User: The target is a bacterial recombinase family protein, possibly a single domain of it.

Target sequence: MLVGYARVSTSEQCLDMQKDALLKAGCEKVFTDIISGSKAEREGLGEAMQFIRQGDTLVVWKLDRLGRSLKHLIEIVTLLQKSNIELRSLQENIDTTSSSGKLAFHLFSALAEFERELIRERTK

Starting antibody Fv, with HC and LC each numbered sequentially: VH: EVQLVQSGAEVKKPGDSLKISCKGSGYDLSDVRLGWVRQKPGKGLEWMGIILPEFSSTRYSPSSLGQVSISVDKSISTAYLQWSSLKASDTAMYYCARGDLGGEYKGSDYLIDYWGQGTLVTVSS VL: QSVLTQPPSVSAAPGQKVTISCSGSNSNIGSDSVSWYQQLPETAPKLLIYEDSKRPSGIPDRFSGSKSGTSATLGITGLQTGDEADYYCGTRDDSLVTAVFGTGTKVTVL

Here is the predicted structure of the unmutated complex.
Amino acid sequence: MLVGYARVSTSEQCLDMQKDALLKAGCEKVFTDIISGSKAEREGLGEAMQFIRQGDTLVVWKLDRLGRSLKHLIEIVTLLQKSNIELRSLQENIDTTSSSGKLAFHLFSALAEFERELIRERTK
Amino acid sequence: EVQLVQSGAEVKKPGDSLKISCKGSGYDLSDVRLGWVRQKPGKGLEWMGIILPEFSSTRYSPSSLGQVSISVDKSISTAYLQWSSLKASDTAMYYCARGDLGGEYKGSDYLIDYWGQGTLVTVSS
Amino acid sequence: QSVLTQPPSVSAAPGQKVTISCSGSNSNIGSDSVSWYQQLPETAPKLLIYEDSKRPSGIPDRFSGSKSGTSATLGITGLQTGDEADYYCGTRDDSLVTAVFGTGTKVTVL
């Protein structure tokens, strides 16, 4: 099953565009977050992760909709891999069901491990 | 060696607050679902709710929604079940439950692979 | 709330076979994997069967599971006195996005 996730700031028009693209890509269900200026809560992402199963694909418009920083994106991507959930990003044209997408995914995971090791060495 | 160790039995009165705990070890908290299962005296198992600690996302059964609170303290790998005002009907055994998001059991959704020993809560006047 | 229906009790002599049915709907058993849990007297439940028919390590092969449509079945062959317990089926309900249990079945060894 393709499960979509969309996230915007308080702009409602941008959300409709992301939802339409995700539905056109074949998503059967789309979860959403609207981030207010005072709150960075990701209730819609949490609901998506409660719903999604092993073998499903999480589809986002852009990777920056899924994570706000490289570190945060790596954490989410690592969990998806452990949970046997595929990732697809429409704008970056990444699809972990393909060989090239899997390579990108593994490079992300390797970069995450390298960054963690550098942090450990610096903090004593 | 996964372990779920729950807090001890409680005897309370109607209207009392209560927070019971489930301390986990032998796994990474970000890799699991945690939940609570209630068993009233002489009755079957009943799901109360589930938390995904990594996403701070909690879902409650219809009978538990608004009645209890489920939370996690990630720093000590401990899940909680909390009441603000106990009722006599809350008398039950409460089990902590774990489901692996990935790992050795290619889990179906909401599979419980490990159970806590149970916490008996008795509420009587 | 969705509840999976099981017979309240089954019984047989030692060495016999028992089967326990679990009836649900398209929103649960019909769409999701079924697990089974054994609860021995005065103990916590434990996982007995997962993904409809698979056994975790340490569960003997005289325990078997199957699923057809919106129903699941637990089979116990070579029944032993140590098998006296309550047995619960469990699955996900897609409409609630939550777990559900069966009503439970008490197995008695005669």

Every structure and binding outcome here is computed rather than measured.

The first round is HC D109W/LC R92S. D109 forms a salt bridge with target R53, and R92 packs on target F51 and hydrogen-bonds to its backbone. Should this be considered a gain-of-binding variant?

Model: No, it is predicted to lose binding, and no reliable pose emerges. Losing either set of contacts could be responsible.

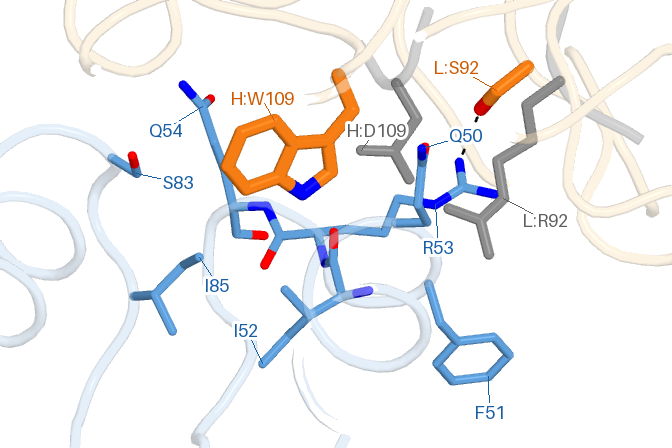
HC D109W/LC R92S near target F51 and R53, with old side chains gray, new ones orange and target residues blue. The close-ups each come from a single predicted structure, whose polar contacts are dashed; the discussion ignores those that don't recur across predictions.

User: HC G107 hydrogen-bonds to target Q54 through its backbone, and HC Y110 bonds to the backbone of target Q50. State whether HC G107L/Y110S is favourable or unfavourable for binding.

Model: Unfavourable in the prediction, with the pose left uncertain. Leucine may restrict a CDR-H3 bend that glycine allows, though the two mutations cannot be separated.

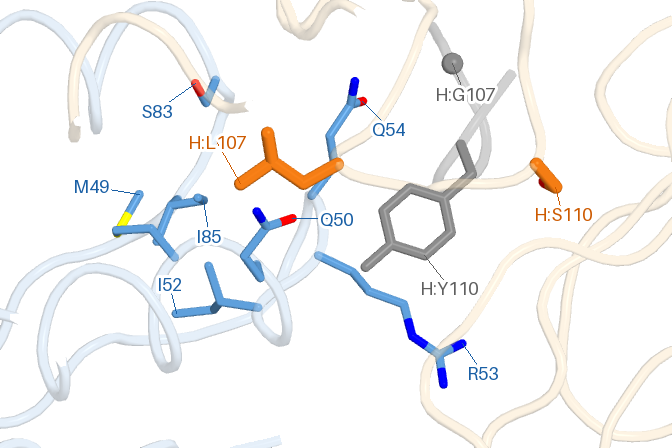
HC G107L/Y110S laid onto the parent's pose, near target Q50 and Q54.

User: HC D31Y/Y110G replaces a salt bridge to target K82 and that same tyrosine. Does binding get worse or better?

Model: Most likely neither. Y31 packs against target T78, L79 and K82, while G110 makes no lasting contact. The new packing may offset the lost polar bonds.

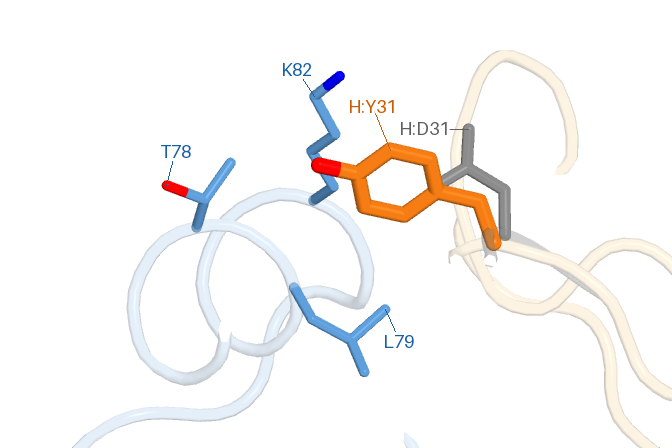
HC D31Y beside target T78, L79 and K82.

User: HC D109R/Y110W changes the residues bonded to target R53 and Q50. Is it a gain-of-binding variant?

Model: No, predicted binding is neutral. R109 packs against target I52 and R53 and bonds to the I52 backbone, while W110 only grazes Q50. The D109 salt bridge therefore seems replaceable.

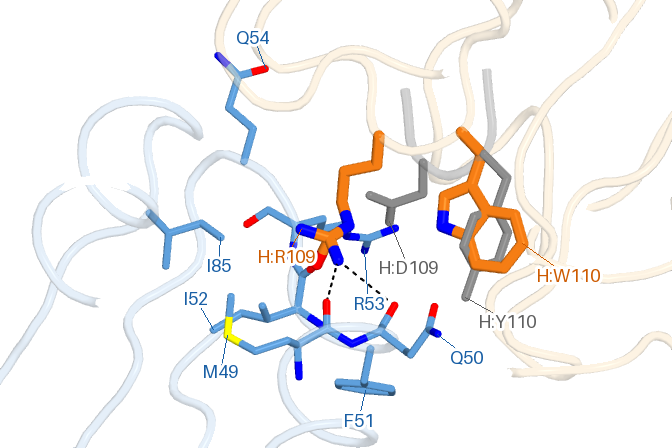
HC D109R/Y110W near target Q50, I52 and R53.

User: HC F55 rests on target L45, M49 and L79, and HC Y110 still bonds to Q50. State whether HC F55Y/Y110F is favourable or unfavourable.

Model: Unfavourable, as modelled, and the antibody finds no convincing placement. Since position 110 has tolerated larger changes, I suspect F55Y, which would push a hydroxyl into a hydrophobic patch.

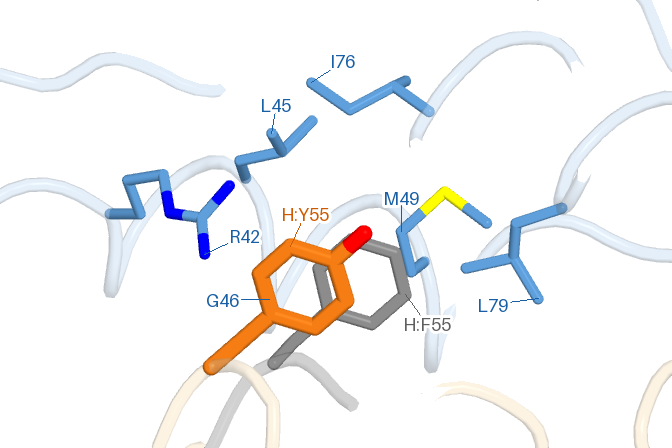
HC F55Y among target L45, M49 and L79.

User: HC L101 and G102 only brush target K82 and S83, with L101 also skimming L79. Does binding get worse or better with HC L101F/G102A?

Model: Better, the prediction says, and this becomes the parent sequence. F101 packs on target M49 and L79, and its backbone bonds to S83. A102 meets K82, and HC K106 gains a backbone bond to target Q54. Fuller coverage of the hydrophobic helix surfaces probably helps, though neither mutation is tested alone.

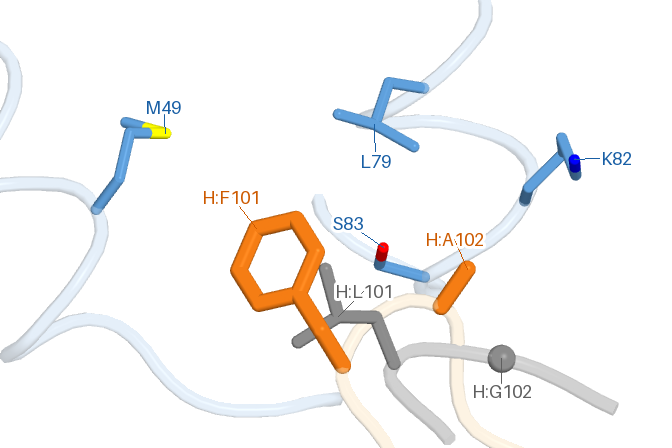
HC L101F/G102A against target M49, L79, K82 and S83.

User: LC D94 forms a salt bridge with target R53, and LC T98 has no steady contact. Should LC D94N/T98I be considered a gain-of-binding variant?

Model: Yes, it gains predicted binding, and both mutations join the parent sequence. N94 only grazes target F51 and R53, and I98 stays out of contact. LC R92 gains a bond to the target Q50 backbone, while HC K106 loses its bond to Q54. CDR-L3 may settle differently, but the contacts do not clearly explain the gain.

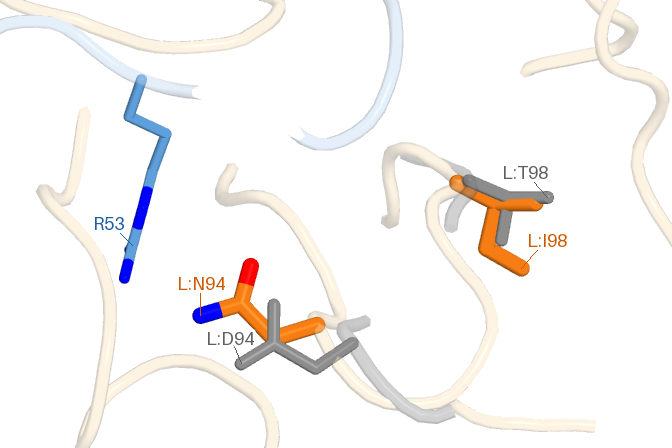
LC D94N/T98I with target R53.

User: HC S30 lies just within reach of target L79. State whether HC S30K is favourable or unfavourable.

Model: Neither; it looks neutral in the model. Lysine also just skims L79, apparently finding no partner for its charge.

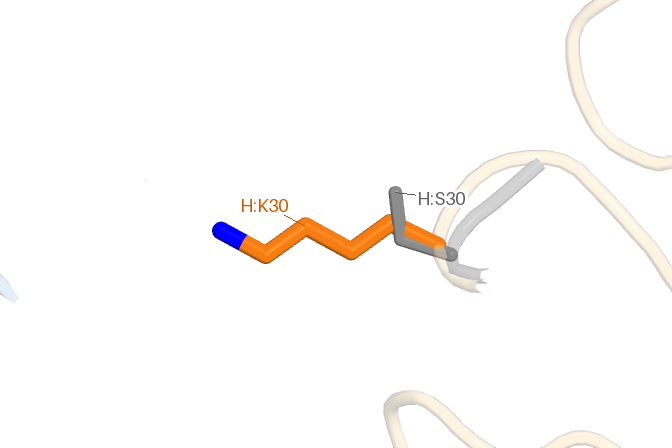
HC S30K, with no target residue close enough to draw.

User: HC R33 bonds to the backbone of target M49. LC R92 bonds to the backbones of target Q50 and F51 and packs on F51 and R53. Is binding worse or better with HC R33I/LC R92E?

Model: Much worse, most likely, with no dependable pose. Arginine can donate hydrogen bonds to backbone carbonyls, which neither new side chain can do. Both poses are uncertain when R92 is replaced, here and in the first round, but another mutation accompanies it each time.

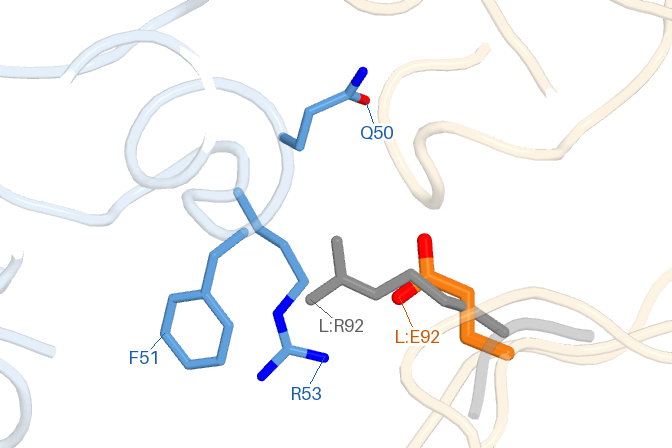
LC R92E laid onto the parent's pose, near target Q50, F51 and R53.

User: HC E54 packs on target L79. Is HC E54F a gain-of-binding variant?

Model: Yes, it is predicted to gain binding and is carried into the parent sequence. F54 packs on target E75, I76 and L79, and HC A102 now reaches L79 too. The ring probably suits this largely nonpolar surface, and it removes a negative charge that sat near E75 in the starting design.

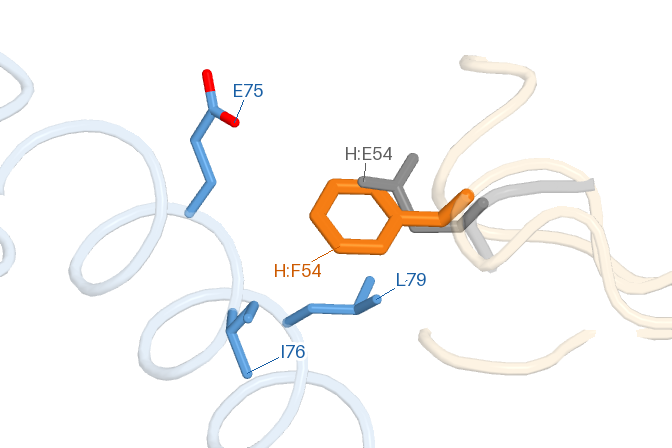
HC E54F against target E75, I76 and L79.

User: HC Y105 makes no consistent target contact. State whether HC Y105K is favourable or unfavourable.

Model: Neither, by prediction. K105 hardly reaches target Q54, so it probably stays mostly in solvent.

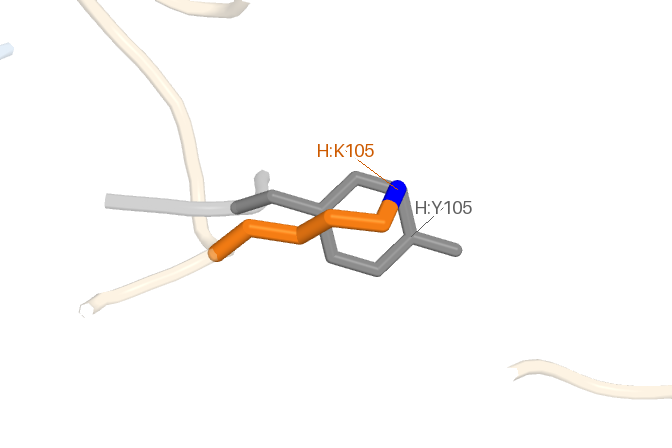
HC Y105K, with no target residue close enough to draw.

User: HC Y105K/Y110W pairs that mutation with a change to the tyrosine now hydrogen-bonded to target Q50. Worse or better?

Model: Most likely neither. K105 has no stable contact, while W110 packs on Q50 and bonds to its backbone, plausibly standing in for tyrosine.

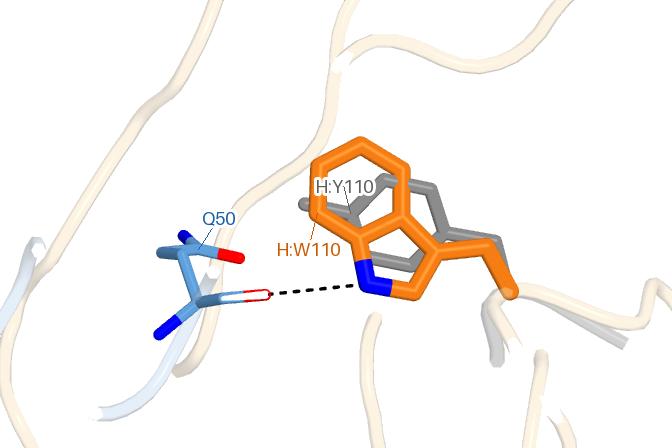
HC Y110W beside target Q50.

User: Neither HC G99 nor LC K54 holds a target contact. Does HC G99S/LC K54E gain binding?

Model: No, computed binding is neutral. Both stay off the target. HC R33 gains a bond to target Q50 while HC F101 loses its packing on M49, and these shifts may cancel.

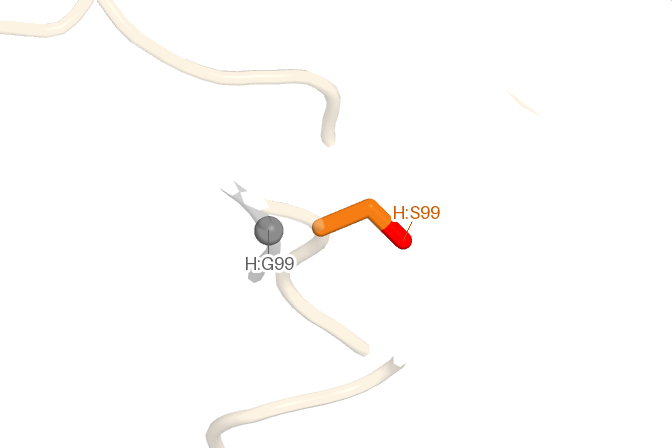
HC G99S, with no target residue close enough to draw.

User: HC S30 skims target L79, and HC S56 has no regular contact. State whether HC S30K/S56N is favourable or unfavourable.

Model: Neither; the prediction is about level. K30 still skims L79, N56 hydrogen-bonds to target E41, and HC K106 packs on target K82 and S83. These peripheral contacts may be too exposed to add much.

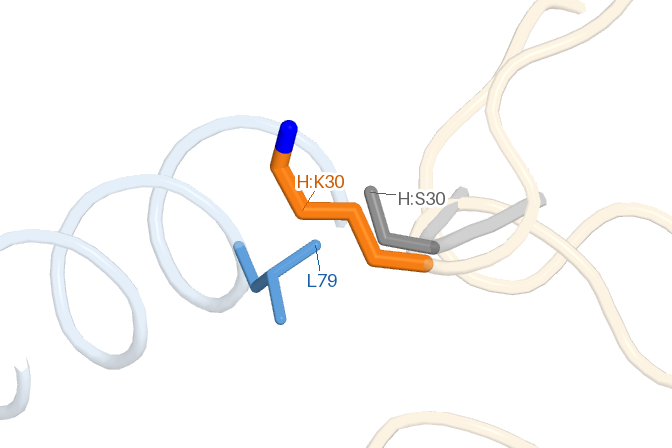
HC S30K near target L79.

User: Which design is best overall, and what does this target want?

Model: The best carries HC E54F/L101F/G102A and LC D94N/T98I. Its predicted binding is far better than the start's, with moderate confidence in the interface.

Final sequence: VH: EVQLVQSGAEVKKPGDSLKISCKGSGYDLSDVRLGWVRQKPGKGLEWMGIILPFFSSTRYSPSSLGQVSISVDKSISTAYLQWSSLKASDTAMYYCARGDFAGEYKGSDYLIDYWGQGTLVTVSS VL: QSVLTQPPSVSAAPGQKVTISCSGSNSNIGSDSVSWYQQLPETAPKLLIYEDSKRPSGIPDRFSGSKSGTSATLGITGLQTGDEADYYCGTRDNSLVIAVFGTGTKVTVL

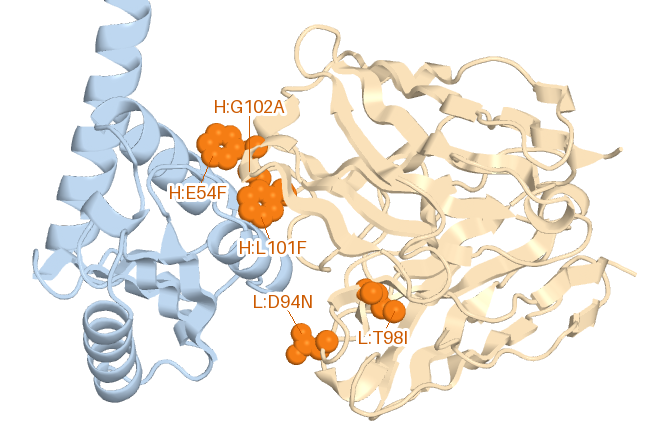
The final complex, with the target pale blue, the binder pale orange and mutated side chains as orange spheres.

The predictions favour nonpolar rings on the helical patch of target L45, M49, I76 and L79, supplied by HC F54, F55 and F101, with small HC A102 alongside. Around target Q50 and F51, they favour keeping hydrogen-bonding residues, especially LC R92 and HC S57. Salt bridges remain from LC D32 to target R53 and HC D31 to target K82, whereas the acids at HC 109 and LC 94 appear dispensable.

HC 110 accepts tryptophan, and mutations at HC 30, 56, 99 and 105 bring no predicted gain. The models argue against an acid at HC 54. Less certainly, since these changes come in pairs, they also argue against a hydroxyl at HC 55, bulk at HC 107, and removing the arginines at LC 92 or HC 33.